A binder at this site on the polymerase beta nucleotidyltransferase domain-containing protein from Saganbacteria faced two kinds of chemistry: a cluster of aspartates, which are costly to strip of water, and a helix bearing exposed aromatic rings.

The target sequence was: MRSAMIADEKTIKNSIEFIKDKISPEKIYLFGSYAKGNPTAASDLDFLIIKTTTLPKHKRAWPLYSLDKSKKIGFPIGIDFIVYTPEEFNIQINEPNSLAGEVARTGKLLYERK

The starting binder, a nanobody, was: EVQLVESGGGLVQPGGSLRLSCAASGSTSSIKAKAWYRQAPGKGRELVAGITRYGSTPYADSVKGRFTISRDNAKNTLYLQMNSLRPEDTAVYYCAFGLRADFREGAFDYWGQGTLVTVSS

All structures and binding changes were computed rather than measured, and reflect how a prediction judged each variant's interface. Numbering is sequential along each chain, following no antibody scheme, and residues belong to the binder unless marked as the target's.

Initially, K32 in CDR1 and R53 in CDR2 formed salt bridges with the target aspartates D44, D46 and D80. Other CDR2 residues lay along the helix carrying target W62 and Y65, while CDR3 paired with the backbone of target I79 and reached target R2. Each variant was compared with its parent, the best design up to that point.

The D102L/F103L/F108Y variant was predicted to be a weaker binder than the parent. Of these CDR3 residues, F103 had rested against target Y65, D102 had grazed target G78, and F108 had no lasting contact. The variant could not be placed reliably, so lost aromatic packing was only a plausible cause.

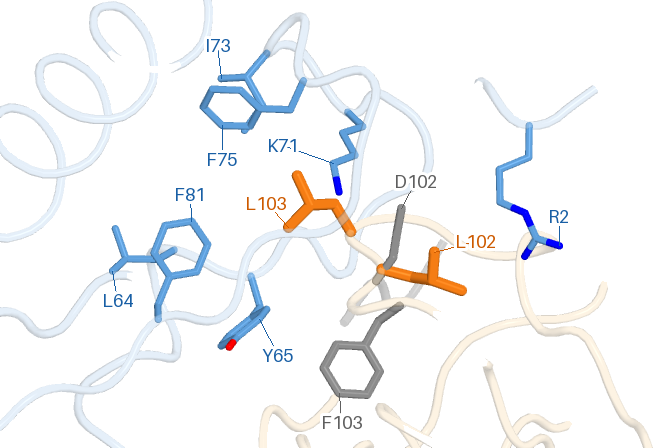
F103L and D102L are overlaid on the parent's pose near target Y65 and F75, with old side chains gray, new ones orange and target residues blue. Each close-up shows one of several predicted models, with close polar atoms joined by dashes; some don't hold up in repeat predictions, and the text doesn't count them.

Taken on its own, R104Y appeared to disfavor binding in the prediction. This CDR3 arginine had no consistent partner and the variant had no dependable pose, so contacts did not explain the loss.

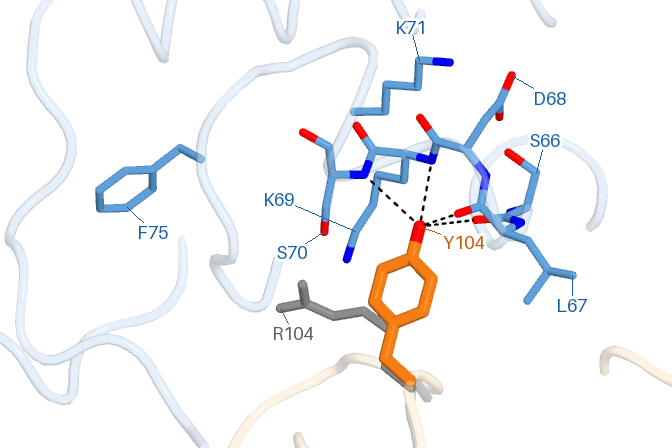
R104Y is shown with target L67, K69 and S70.

For K32N/P58F, the computed effect was strongly unfavorable. Asparagine could not retain the salt bridge from K32 to target D44, and phenylalanine added bulk where P58 had met target W62 and Y65. No clear pose emerged, and either edit could have been responsible.

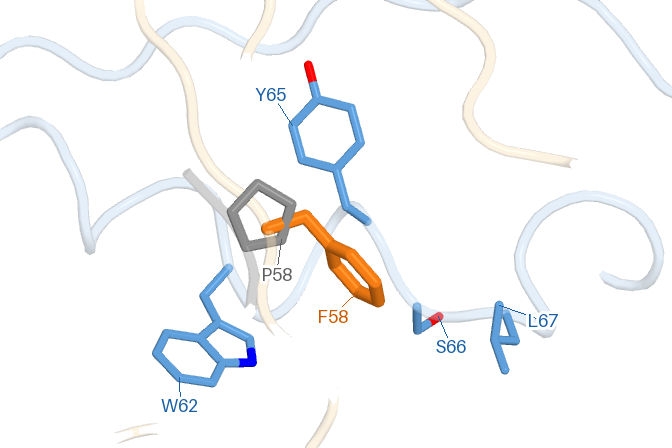
P58F is shown with target W62 and Y65.

Once Y59W/D109N was made, the predicted interaction remained about as in the parent, which was kept. Tryptophan lay against target W62 as the CDR2 tyrosine had, while N109 in CDR3 gave up the salt bridge to target R2. That bridge was perhaps dispensable, or offset by changes such as a new hydrogen bond from T57 to the backbone of target H58.

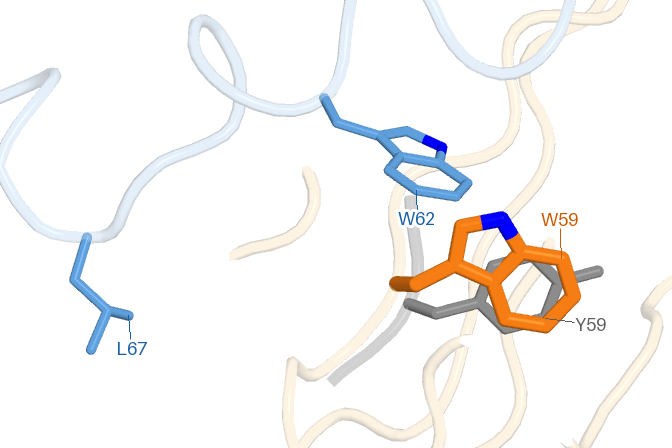
Y59W is shown with target W62 and L67.

S56T/R100N was evaluated next, and the prediction was favorable. In CDR2, S56 had only brushed the helix, whereas threonine, with its extra methyl group, packed against target A61 and Y65. In CDR3, R100 had held a positive charge beside target R2; neutral asparagine instead hydrogen-bonded to target R2, D44 and the A42 backbone. Either change may have outweighed a new approach of like charges, binder D61 and target D68. Both edits were carried forward.

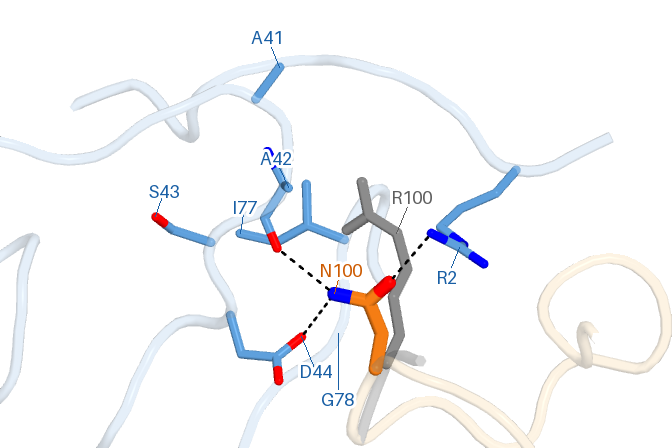
R100N is shown with target R2, A42 and D44.

The T57E/R104Y/D109A variant was modelled as a far weaker binder than its new parent, with no reliable pose. The T57 backbone had bonded to target H58 and W62, R104 to the backbone of target F75 and P76, and D109 to target R2. R104Y had already been unfavorable alone, but its share here was unresolved.

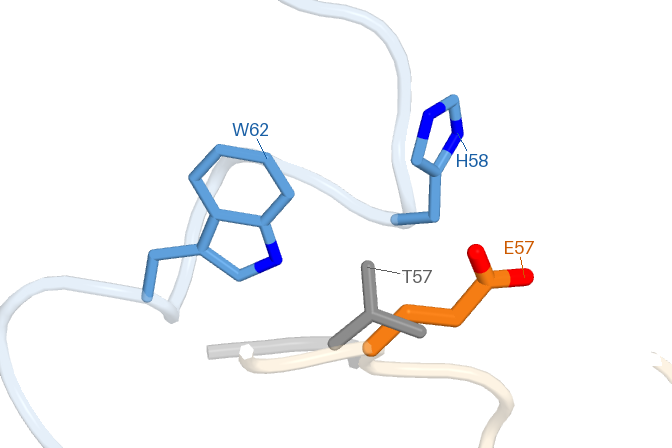
T57E is shown with target H58 and W62.

Taken together, L99I/N100T/D102G appeared to disfavor predicted binding severely. Binder L99 had skimmed target R2, and D102 had leaned on target G78. Although the new pose was uncertain, threonine may have been too short to reproduce the N100 hydrogen bonds, and glycine may have loosened CDR3.

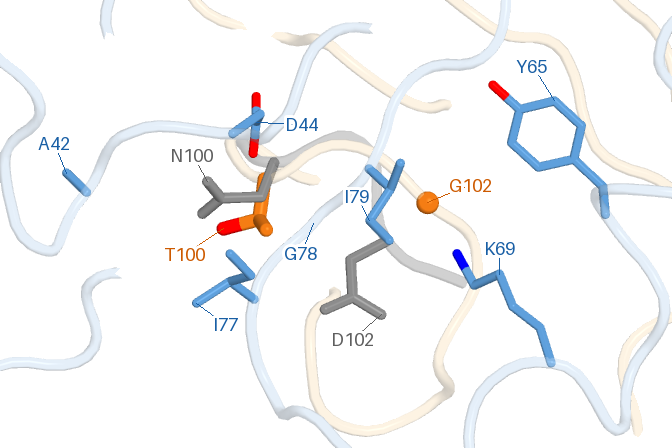
N100T and D102G are shown with target A42, D44 and G78.

For D102T, the computed effect was neutral, and the parent was retained. Threonine packed against target G78 just as aspartate had, suggesting that this contact did not need a negative charge.

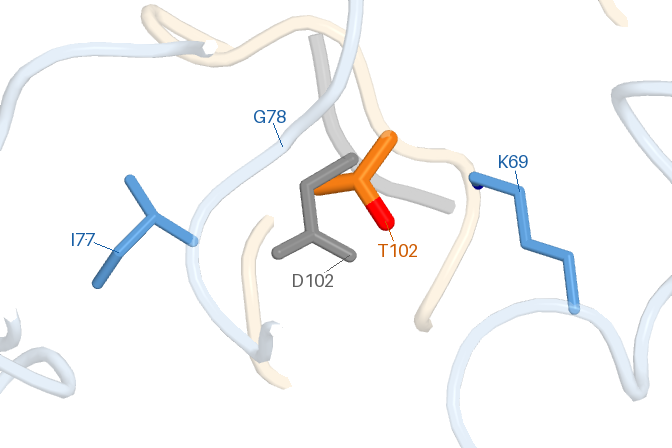
D102T is shown with target K69, I77 and G78.

Once T52N was made, the predicted interaction was badly undermined and the pose became uncertain. T52 in CDR2 had packed against target Y65. Asparagine is similar in size but more polar and lacks the methyl group, so it probably suited the ring less well.

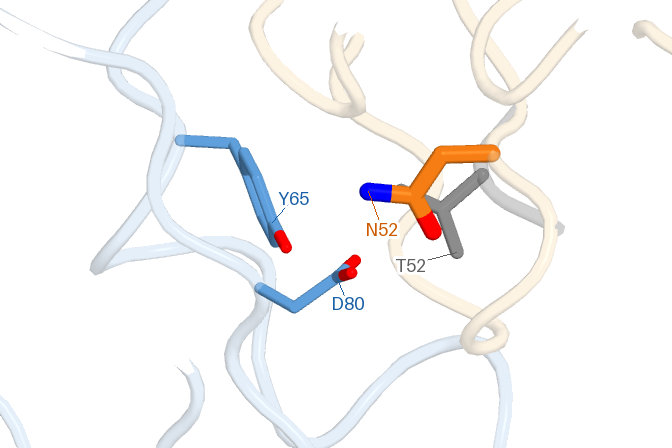
T52N is overlaid on the parent's pose near target Y65 and D80.

When N100H/F103Q/D109M was evaluated, the prediction was strongly unfavorable. The edits replaced three CDR3 side chains that had engaged the target: the hydrogen-bonding amide of N100, the ring against target Y65 and L67, and the carboxylate paired with target R2. No trustworthy pose remained, and the losses could not be separated.

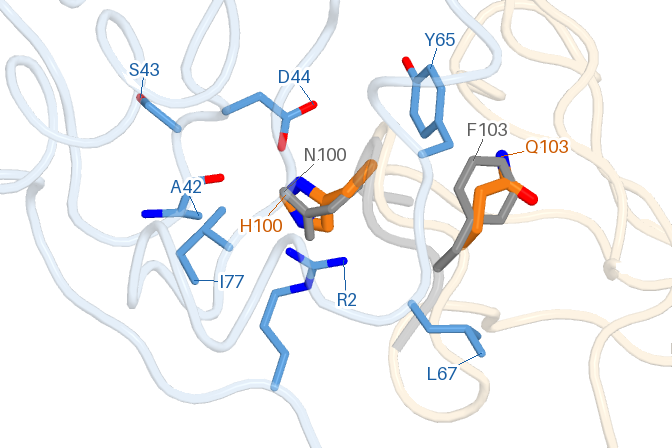
N100H and F103Q are shown with target R2, D44, Y65 and L67.

The T56L variant was expected to bind far more weakly than the parent and could not be positioned with confidence. Threonine had fitted against target A61 and Y65, where serine had made little contact. Leucine probably overfilled a space suited to a small branched residue.

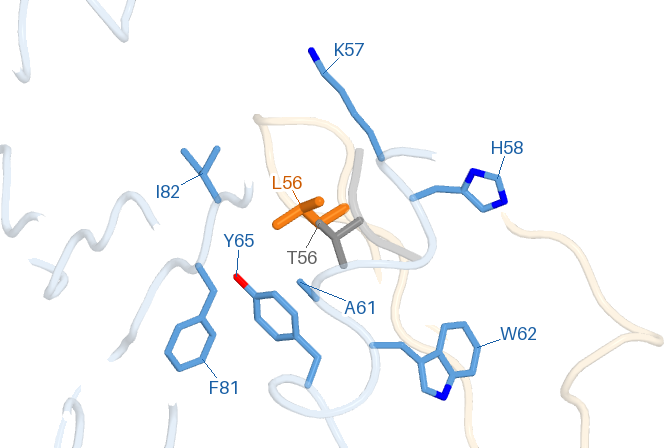
T56L is shown with target A61, W62 and Y65.

As a group, T57V/Y59I/A101P appeared to disfavor modelled binding greatly, leaving no credible pose. T57 and Y59 had contacted the target helix, while the A101 backbone in CDR3 had hydrogen-bonded to target D44 and I79. Proline lacks an amide hydrogen and restricts the backbone, which made it a likely but unproven cause.

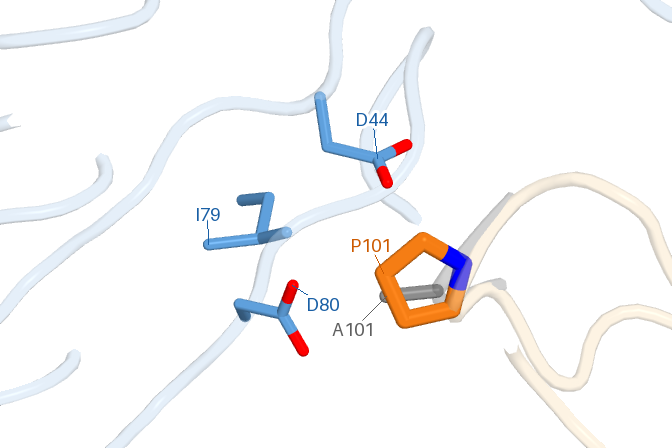
A101P is overlaid on the parent's pose near target D44, I79 and D80.

For P58G, the computed effect was favorable, and this variant became the parent. Proline had packed against target Y65 and L67, whereas glycine merely grazed target W62. L47, T57 and Y59 also lost contacts, but T56 and F103 both gained packing against target W62. Removing the rigid ring may have let these two residues settle more closely on the helix.

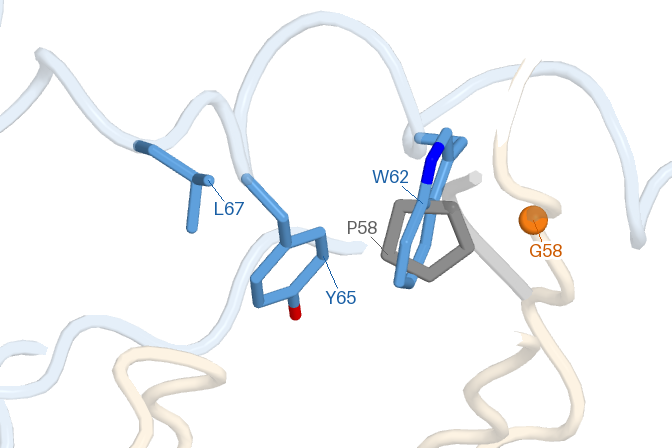
P58G is shown with target W62, Y65 and L67.

Once G50I/G55R was made in CDR2, the predicted interaction was greatly weakened. I50 pressed against target W62, which glycine had scarcely reached, while position 55 stayed marginal to target H58. T56 and F103 both lost target W62, suggesting that the added bulk displaced more useful packing, although either glycine might also have been needed for loop shape.

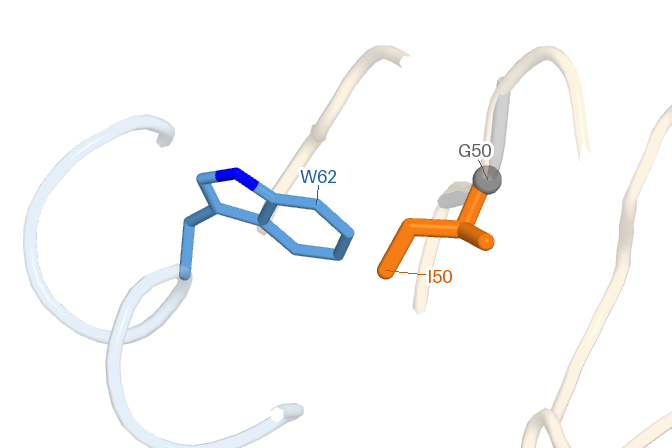
G50I is shown with target W62.

K32R/D102T/E105I was evaluated, and the prediction was favorable. Lysine had bridged only to target D44, but the broader guanidinium group of arginine reached target D44, D46 and D80, while R53 relinquished its bridge to target D80. Position 102 remained peripheral and position 105 had no stable contact before or after. R32 was thus the likeliest contributor, though never tested alone, and all three edits were carried forward.

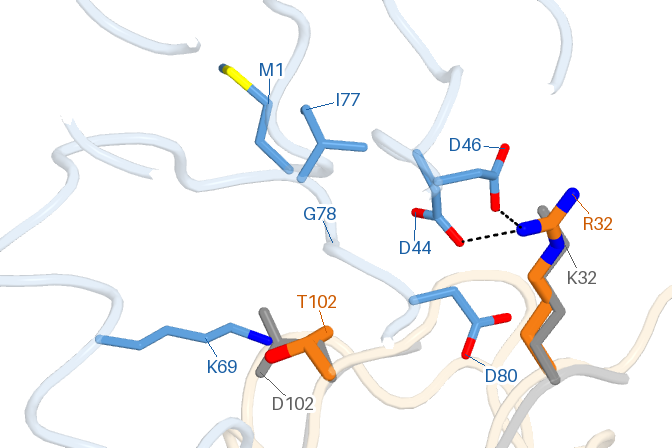
K32R and D102T are shown with target D44, D46, G78 and D80.

The Y59L/L99I/R104I variant was predicted to be a weaker binder than this parent. Position 59 still only skirted target W62, and I99 gained packing against target R2. The isoleucine side chain at 104, however, could not replace arginine's hydrogen bond to the backbone of target P76, a possible source of the loss.

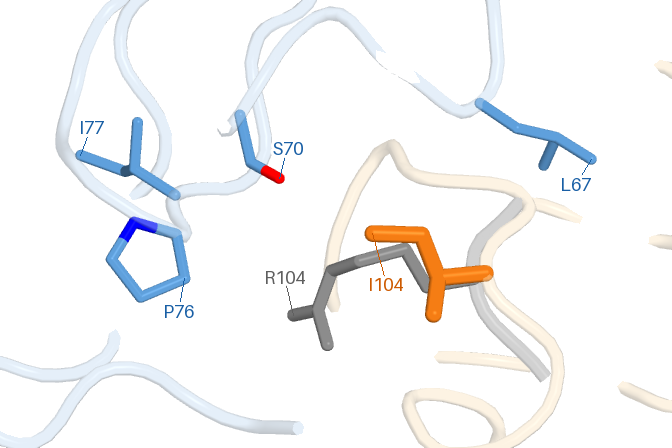
R104I is shown with target L67, S70 and P76.

Taken on its own, F103H appeared to disfavor computed binding sharply, and the pose was no longer well defined. Phenylalanine had packed against both target W62 and Y65. Histidine is also aromatic, but smaller and more polar, so this patch probably required a hydrophobic ring.

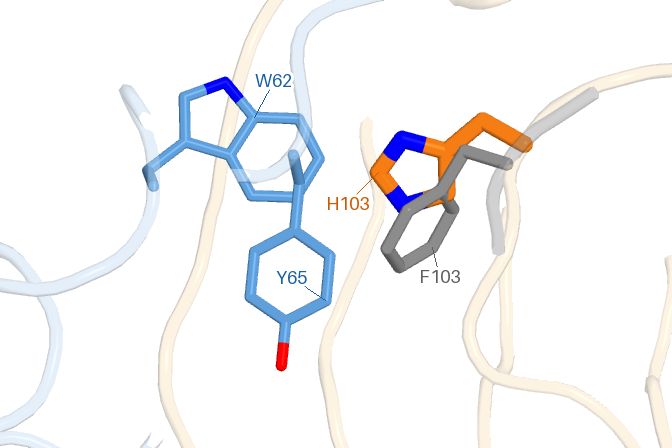
F103H is overlaid on the parent's pose near target W62 and Y65.

For T57E/N100R/I105G, the predicted effect was unfavorable. E57 kept the backbone hydrogen bond to target H58, and position 105 remained without a partner. Restoring R100 removed the hydrogen bonds to target R2 and D44 and again put a like charge beside target R2, consistent with a preference for asparagine there.

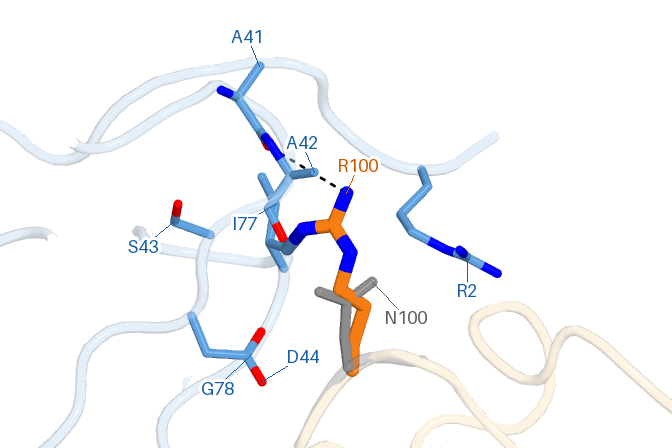
N100R is shown with target R2, A42 and D44.

Once N100I/A107G was made, the modelled interaction was severely undermined. Position 107 hardly contacted target R2 in either form. Isoleucine packed against target R2 and G78 but lost asparagine's hydrogen bonds, suggesting that nonpolar contact was a poor substitute beside these charged groups.

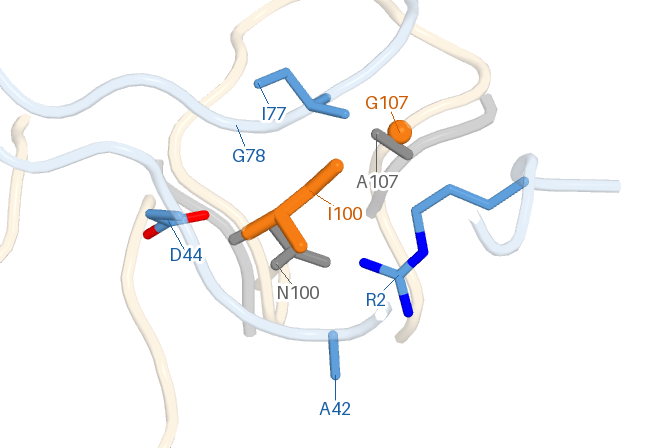
N100I and A107G are shown with target R2, D44 and G78.

The best design overall was K32R/S56T/P58G/R100N/D102T/E105I, which had a confidently modelled interface and was predicted to bind far better than the starting nanobody.

Its sequence was: EVQLVESGGGLVQPGGSLRLSCAASGSTSSIRAKAWYRQAPGKGRELVAGITRYGTTGYADSVKGRFTISRDNAKNTLYLQMNSLRPEDTAVYYCAFGLNATFRIGAFDYWGQGTLVTVSS

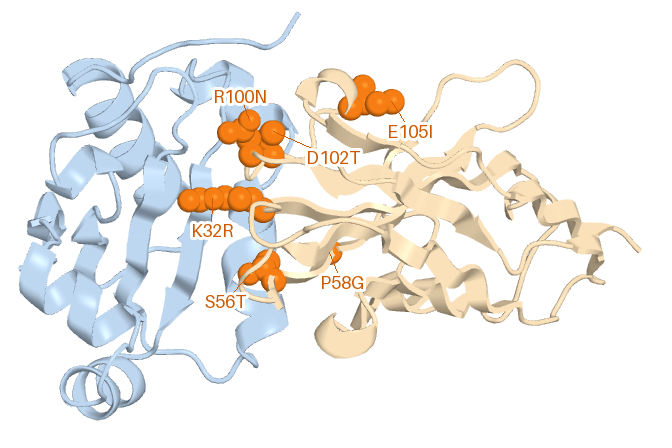
The final complex is shown with the target pale blue, the binder pale orange and the side chains that differ from the start as orange spheres.

On the polar side of this target, the predictions favored designs with arginine at binder position 32, spanning the three aspartates, and a neutral amide at 100, bonding to both target R2 and D44. The backbones of T57 and A101 paired with the target's, R104 bonded to the backbone of target P76, and Y54 lay against target D80 and I82. D109 paired with target R2, though that bridge seemed less essential, and position 102 needed no charge.

Against the helix, the predictions favored compact threonines at 52 and 56, glycine at 58 and a hydrophobic phenylalanine at 103. They argued against a more polar residue at 52 or 103, extra bulk at 56 and tyrosine at 104. On the less certain evidence of combined edits, they also argued against a cationic or nonpolar residue at 100, proline at 101 and large replacements for the glycines at 50 and 55.